Substitutions in a nanobody directed at a Mobiluncus hydrolase

The binder covers a largely helical surface of the haloacid dehalogenase-like hydrolase from Mobiluncus, where methionine and aromatic side chains lie beside aspartates. All structures and binding outcomes here are computed, and none is measured.

Target sequence: MVTSKNLAGLKPEVVIFDLDGTMLNSQPLINDCLRMMVRDMFGPERAAQLTDASMQKYLGPPLMFSMQDINPQGTEADWDAMIAWFRGYFLPRANESDLFAGIPQTLETLRKRGYRLAVGTSKMESAAIDVLTHHGVADLFETIGGAASDLGRTTKAEVLHEVLRRVGLSEHPERALMIGDRFYDAEGAAKWGIPCILATWNKPLDPGEDEKAVGVVGSTDELLALLPGRNQD

Starting nanobody: QVQLVESGGGLVQPGGRLRLSCAASGFIFSITLFQWYRQSPGTERELVAAIFASGSNTDYGDSVKGRFTISRDNAKTTVYLEMNSLKPEDTATYYCSARDPGGEYWGRGTQVTVSS

The two are predicted to dock like this:
Amino acid sequence: MVTSKNLAGLKPEVVIFDLDGTMLNSQPLINDCLRMMVRDMFGPERAAQLTDASMQKYLGPPLMFSMQDINPQGTEADWDAMIAWFRGYFLPRANESDLFAGIPQTLETLRKRGYRLAVGTSKMESAAIDVLTHHGVADLFETIGGAASDLGRTTKAEVLHEVLRRVGLSEHPERALMIGDRFYDAEGAAKWGIPCILATWNKPLDPGEDEKAVGVVGSTDELLALLPGRNQD
Amino acid sequence: QVQLVESGGGLVQPGGRLRLSCAASGFIFSITLFQWYRQSPGTERELVAAIFASGSNTDYGDSVKGRFTISRDNAKTTVYLEMNSLKPEDTATYYCSARDPGGEYWGRGTQVTVSS
């Protein structure tokens, strides 16, 4: 059953999905690439300190947060180099991560129910398009919005602002619904007045993580139960 | 194609100084980590100095701390090793090494001989 805090009147036109941790089971690959980066830049003893548990905080925030947390004595140039190294390990392997079970069917069902679909991810936009194309689901989305550092778009809030513009909902953000898995998804959505549901099928939420969410779902079936159909003319 | 070319080696008296240069081509210099290694006949290569992308993050082998300084000039794509207070035990072939996500690369080395 869905844990609902304020789902009354939830009638979205566009459903915006986060990618990593929501649709894509990417944490094993991200963790492996972080370990490889740390091993090769700082040595195997430093890399051994990065357990799967200790790296959970790195799924969701921008890469810069992760680099600063791993190497707090560094400069911006050092952190930029770390990002470049991480991407060097990650990008050739980007398609190794699978979608979570039930995701393709959920997306197809929402389309059949009349919802428009979009992606809003802190992942680099070209990488998000590539991985969704690899999994055969890219065409289900009206737009795939991601990070573009050269355009100053790096935070979830900045990505969601651009997605609203692309789908024509800048003046009516309440007609969008964000589906994410971390506090950053709810926080970024809240900045623009977008309601957010958090999914727990990747991992349980931390205490208070759902503070700005309008609901929590434990499965794709629970999500579908909240979205029975868009009212159409 | 990547390339590392060391220069500046030679014969010097104890207490003397030398400056080694490593010209690096084909690298994205701003993300590449550089090291100097040295090797005497019959020994394994040992780390002398390392420098990170910023140039302010450096590390040194215990036997050279306080005497040697590694630096980098990103505009000239060159790494330096300033060697002061040289000792006979510093006699070795000195190698420039580079590392990036693609791997680890080595120059051909330059000979330093410290002898009276």
């Amino acid at each position: 059953m869905v844990t609902s805090k304020n789902l009354a009147g939830l009638k979205p036109e566009v459903v915006i999905f986060d990618l990593d941790g929501t649709m894509l089971n990417s944490q094993p690959l991200i963790n492996d690439c972080l370990r490889m980066m740390v091993r090769d830049m700082f040595g195997p003893e430093r890399a051994a300190q990065l357990t799967d548990a200790s790296m959970q905080k790195y799924l969701g925030p921008p890469l810069m947060f992760s680099m600063q947390d791993i190497n707090p004595q560094g400069t911006e140039a050092d952190w930029d180099a770390m990002i470049a190294w991480f991407r060097g390990y990650f990008l050739p392997r980007a398609n190794e991560s699978d979608l979570f079970a039930g995701i393709p069917q959920t997306l197809e069902t929402l389309r059949k129910r009349g919802y428009r679909l979009a992606v809003g991810t802190s992942k680099m936009e070209s990488a998000a398009i590539d991985v969704l194309t690899h999994h055969g689901v890219a065409d289900l989305f009206e737009t795939i919005g991601g990070a573009a550092s050269d355009l100053g778009r790096t935070t979830k809030a900045e990505v969601l602002h651009e997605v609203l513009r692309r789908v024509g909902l800048s003046e009516h953000p309440e007609r969008a619904l964000m589906i994410g898995d971390r506090f950053y998804d709810a926080e970024g959505a809240a900045k623009w007045g977008i309601p957010c549901i958090l999914a727990t099928w990747n991992k349980p939420l931390d205490p208070g993580e759902d503070e700005k969410a309008v609901g929590v779902v434990g499965s794709t079936d629970e999500l579908l139960a909240l979205l029975p159909g868009r009212n159409q003319d | 194609q990547v390339q590392l070319v060391e220069s500046g080696g030679g014969l010097v008296q104890p207490g003397g100084r030398l400056r080694l240069s490593c010209a690096a081509s084909g690298f994205i210099f701003s993300i590449t980590l550089f090291q100097w290694y040295r090797q005497s006949p019959g020994t394994e290569r040992e780390l002398v100095a390392a420098i990170f992308a910023s140039g302010s993050n450096t590390d040194y082998g215990d036997s050279v701390k306080g005497r040697f300084t590694i630096s980098r000039d990103n505009a000239k794509t060159t790494v330096y090793l300033e060697m002061n207070s040289l000792k006979p035990e510093d006699t070795a072939t000195y190698y420039c090494s580079a590392r990036d996500p693609g791997g680890e690369y080595w120059g051909r080395g330059t000979q330093v001989t410290v002898s009276s």

Numbering is sequential along each chain rather than by an antibody scheme. Initially, the binder's CDR1 meets target Ala81, Ala84, Trp85 and Met41. CDR2 touches target Met41, Phe42 and Asp78, and CDR3 reaches target Asp40, Trp85 and Gly88. Each variant is compared with the reference, the best design up to that point.

As a result of A53G+R99S+P101N, predicted affinity falls sharply. In the reference, binder Arg99 hydrogen-bonds to the backbone of target Asp40, Pro101 rests on target Trp85 and Gly88, and Ala53 grazes the surface. The variant cannot be placed reliably. Shorter side chains and looser loops may both contribute, but their effects cannot be separated.

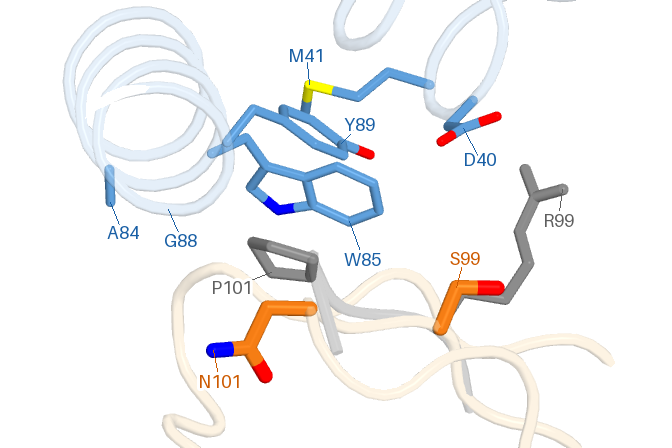
P101N and R99S on the earlier design's pose near target Asp40 and Trp85, with old side chains gray, new ones orange and target residues blue. These views use one predicted model apiece and draw its polar contacts as dashes; the text goes by what most predictions agree on, which may be fewer bonds.

The F52Y variant is predicted to bind more strongly than the reference. Binder Phe52 in CDR2 lies against target Met41 and Phe42, whereas tyrosine, in a shifted pose, spans Asp40, Phe42, Gly43 and Pro44. Binder Ala53 gains a backbone hydrogen bond with target Asp40, while Ser54 loses its backbone bond to target Asp78. An aromatic ring with a polar tip plausibly suits this partly exposed helix end. F52Y is carried forward.

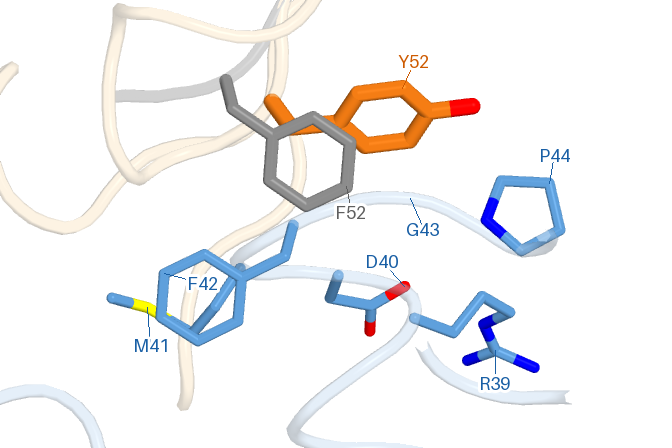
F52Y, with the old binder laid onto the new pose, beside target residues Arg39 to Pro44.

Against the reference, T32M+N57S wins on predicted binding. Binder position 32 in CDR1 goes from no stable contact to brushing target Trp85, and position 57 in CDR2 stays against target Phe42. Binder Tyr52 adds target Met41, and Pro101 moves from target Ala84 toward Gly88 and Tyr89, although binder Ile31 and Arg99 lose some packing. These small rearrangements do not clearly explain the gain. Both substitutions are kept.

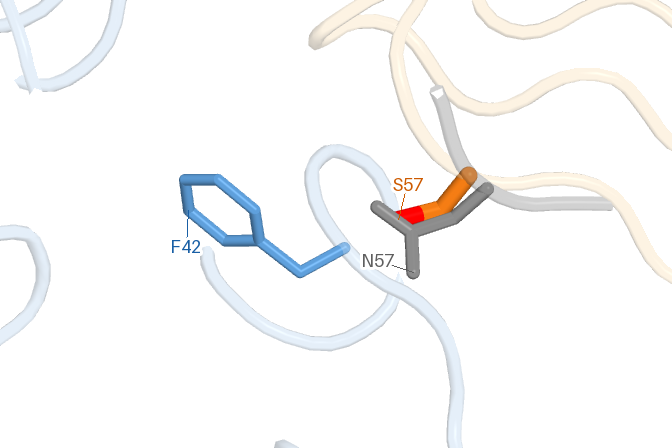
N57S beside target Phe42.

For A53P, computed affinity is lower than that of the reference. Binder Ala53 packs against target Met41 and Trp85 and shares a backbone hydrogen bond with Asp40. Proline keeps only the Met41 contact, and binder Tyr52 and Ser57 lose target Pro44 and Phe42, respectively. Proline lacks an amide hydrogen and restricts the backbone, which may be costly with these neighbors. The reference is unchanged.

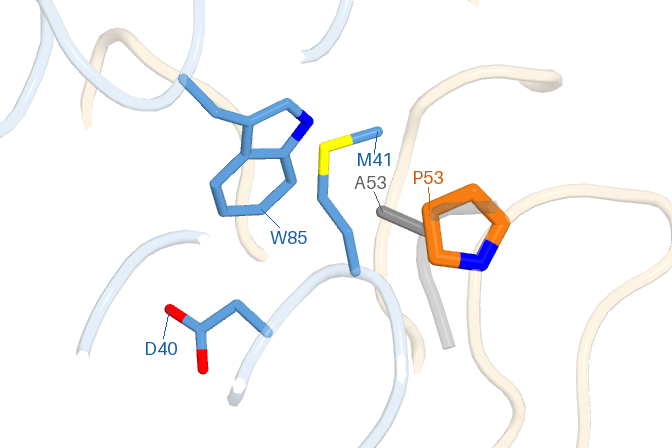
A53P beside target Asp40, Met41 and Trp85.

The predicted change in binding for Y52I+S54G+R99H is a large decrease. In the reference, binder Tyr52 covers target Asp40 through Pro44, Ser54 hydrogen-bonds to the backbone of target Met41, and Arg99 forms a salt bridge with target Asp40. No dependable pose emerges for the variant. It gives up a ring, a serine hydroxyl and a reliable positive charge together, so no single cause can be assigned.

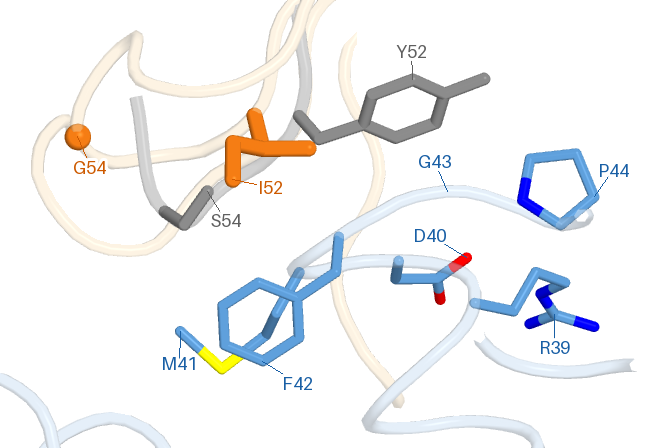
Y52I and S54G on the earlier design's pose, beside target residues Arg39 to Pro44.

With D59E+R99I, modelled affinity decreases. Binder position 59 only skims target Pro44 with either acid. Binder Arg99 pairs with target Asp40, though it also lies near the like charge of target Arg39, whereas isoleucine merely brushes target Trp85. Losing the long, charged side chain is the likelier cause, but it is not tested alone.

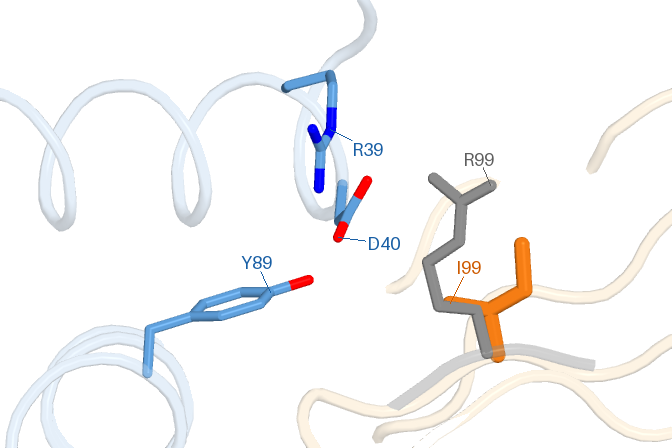
R99I near target Arg39, Asp40 and Tyr89.

The Y52S+S57V variant is expected to bind far more weakly than the reference. Binder Tyr52 and Ser57 both lean on target Phe42, and the variant has no convincing bound arrangement. Serine is probably too small to cover the surface under the tyrosine ring, though the branched valine may also interfere.

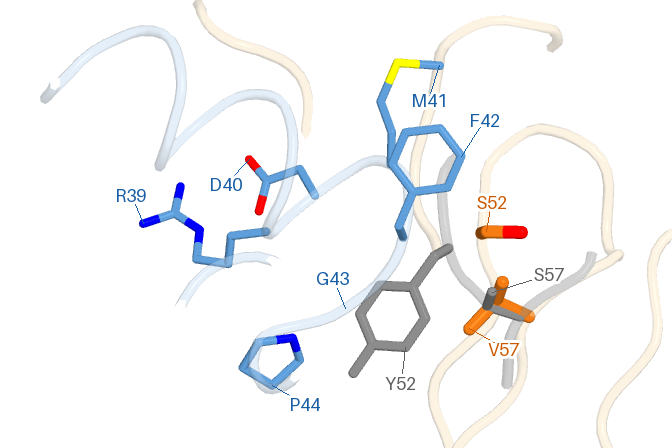
Y52S and S57V on the earlier design's pose, beside target residues Arg39 to Pro44.

Relative to the reference, A53P+S54L+G102R is predicted to improve binding. Binder Leu54 keeps the backbone hydrogen bond with target Met41 and trades serine's side-chain bond for packing against target Met41, Asp78 and Met82, in addition to Phe42. Binder Pro53 again touches only Met41, and position 102 in CDR3 has no stable contact before or after. Since A53P alone is unfavorable, leucine filling a mostly hydrophobic patch between the two helices is the most plausible source of the gain, although Arg102 could act indirectly. All three substitutions enter the reference.

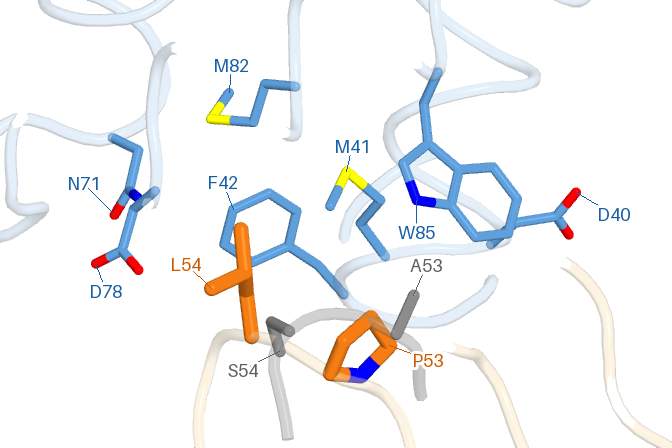
S54L and A53P among target Met41, Phe42, Asp78, Met82 and Trp85.

For Y52E+S57N+D59A, predicted affinity is much lower. In the reference, binder Ser57 now hydrogen-bonds to the backbone of target Phe42, Asp59 grazes target Pro44, and Tyr52 retains its broad contact. The variant's position on the target is unresolved. Glutamate would remove the ring and bring a negative charge near target Asp40, a plausible penalty that is confounded with the other two changes.

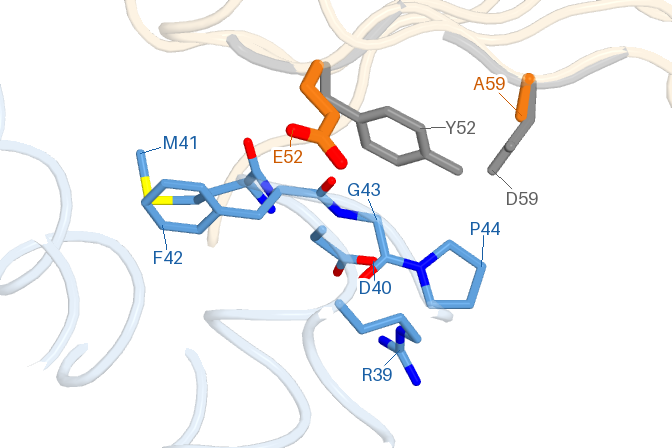
Y52E and D59A on the earlier design's pose, beside target residues Arg39 to Pro44.

The computed change in binding for I31Y is negligible. Binder Ile31 in CDR1 packs against target Ala81, and its backbone hydrogen-bonds to target Trp85. Tyrosine preserves both interactions and adds packing and hydrogen bonds with target Asp78. These may do little more than replace bonds to water. The reference keeps Ile31.

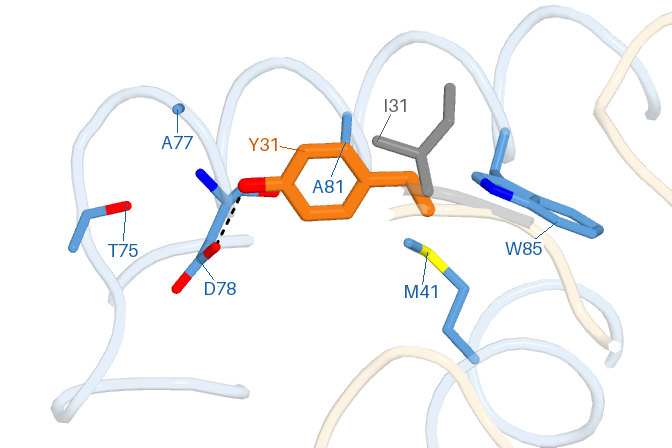
I31Y near target Asp78, Ala81 and Trp85.

As a result of P53N+R99Y+P101Y, predicted affinity drops steeply. In the reference, binder Pro53 touches target Met41 and Pro101 sits on target Ala84 and Trp85. Binder Arg99 also lies against Trp85, by now without its salt bridge. The variant yields no trustworthy pose. Two new rings may crowd CDR3 against the helix, but the loss of either proline could also matter.

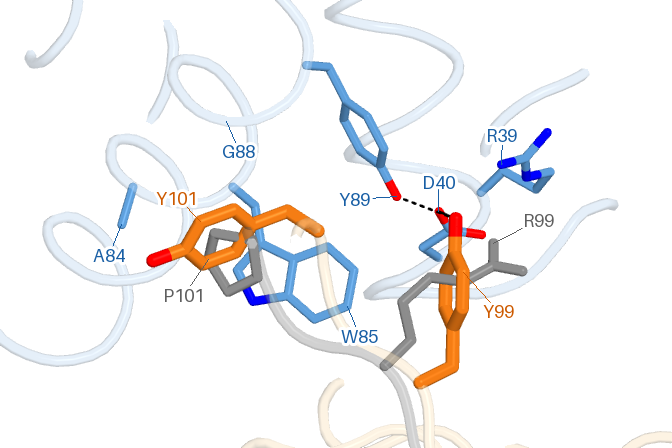
P101Y and R99Y near target Asp40, Ala84, Trp85 and Tyr89.

The D100Y variant is predicted to bind about as strongly as the reference. Binder Asp100 in CDR3 hardly reaches target Trp85, whereas tyrosine packs against it. The extra contact brings no evident benefit, suggesting that this position is peripheral. Asp100 is retained.

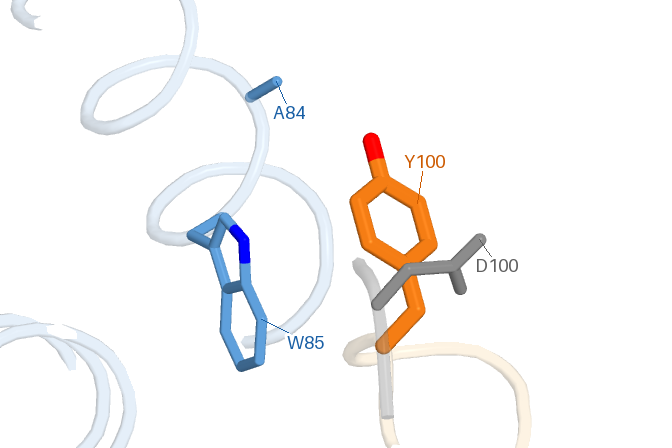
D100Y beside target Ala84 and Trp85.

Against the reference, Y52M loses on predicted binding. Methionine at binder position 52 keeps target Met41, Phe42 and Gly43 but gives up Asp40 and Pro44 at either end of the tyrosine's footprint. This single substitution suggests that hydrophobicity alone is insufficient, and that the breadth and rigidity of tyrosine matter. Tyr52 stays.

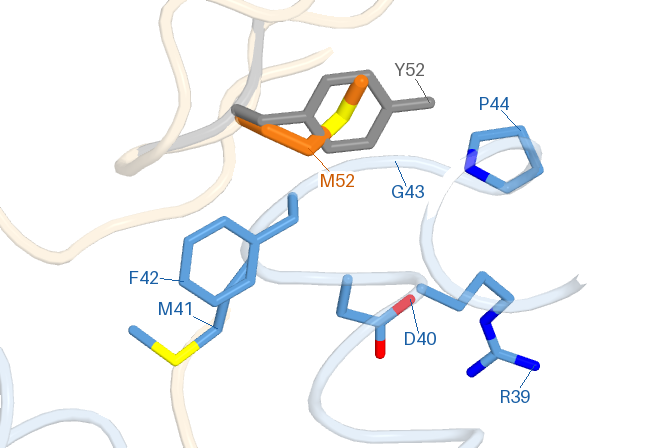
Y52M beside target residues Arg39 to Pro44.

For Y52E+R99Y, modelled affinity is far below that of the reference. The substitutions remove binder Tyr52 from the target's Asp40 to Pro44 stretch and binder Arg99 from target Trp85, and no credible complex results. Each has already appeared in a similarly unfavorable combination, but neither is isolated here.

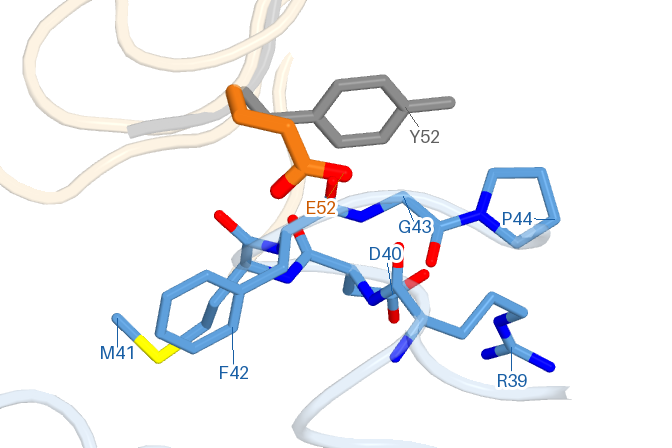
Y52E on the earlier design's pose, beside target residues Arg39 to Pro44.

The predicted change in binding for L54F+R99G+D100K is a decrease. Binder Phe54 makes the same contacts as leucine. Gly99 only brushes target Trp85, against which arginine packs, and Lys100 moves from the edge of Trp85 to target Tyr89. Binder Ile31 and Pro101 also lose their hold on Trp85, and Tyr52 loses target Met41. The pattern points more to disturbed CDR3 packing than to position 54, and the variant is not adopted.

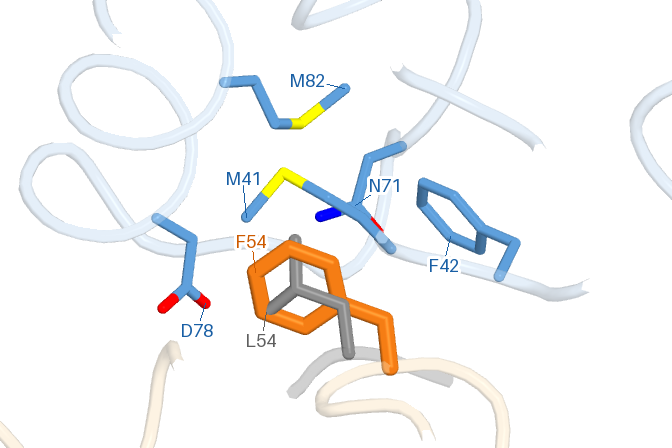
L54F among target Met41, Phe42, Asp78 and Met82.

The best design overall carries T32M+F52Y+A53P+S54L+N57S+G102R. It is predicted to bind far better than the starting nanobody, with moderate confidence in the modelled interface.

Final nanobody: QVQLVESGGGLVQPGGRLRLSCAASGFIFSIMLFQWYRQSPGTERELVAAIYPLGSSTDYGDSVKGRFTISRDNAKTTVYLEMNSLKPEDTATYYCSARDPRGEYWGRGTQVTVSS

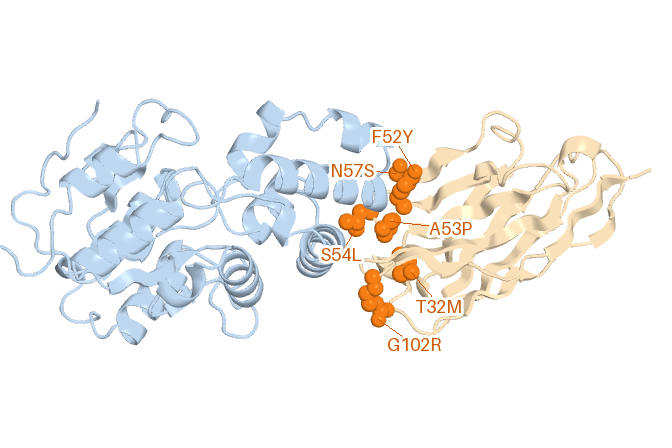
The final complex, with the target pale blue, the binder pale orange and side chains that differ from the start as orange spheres.

The predictions favor a binder whose CDR2 covers target Asp40 through Pro44. Tyrosine at binder position 52 has the clearest support, outperforming both phenylalanine and methionine. At position 54, they favor a hydrophobic side chain such as leucine that reaches target Met41, Phe42 and Met82 while its backbone bonds to Met41. Serine fits at position 57, and Pro53 is favored only in combination with Leu54 and Arg102.

Around target Trp85, the predictions favor keeping the backbone hydrogen bond from binder position 31, the long Arg99 and the compact Pro101. Every variant replacing either CDR3 residue fares worse, though always with other substitutions present. Tyrosine at position 31 or 100 adds contacts without a predicted gain. The changes to avoid, on the evidence of combined substitutions, are small, branched or acidic residues at position 52 and any that loosen or crowd CDR3 against Trp85.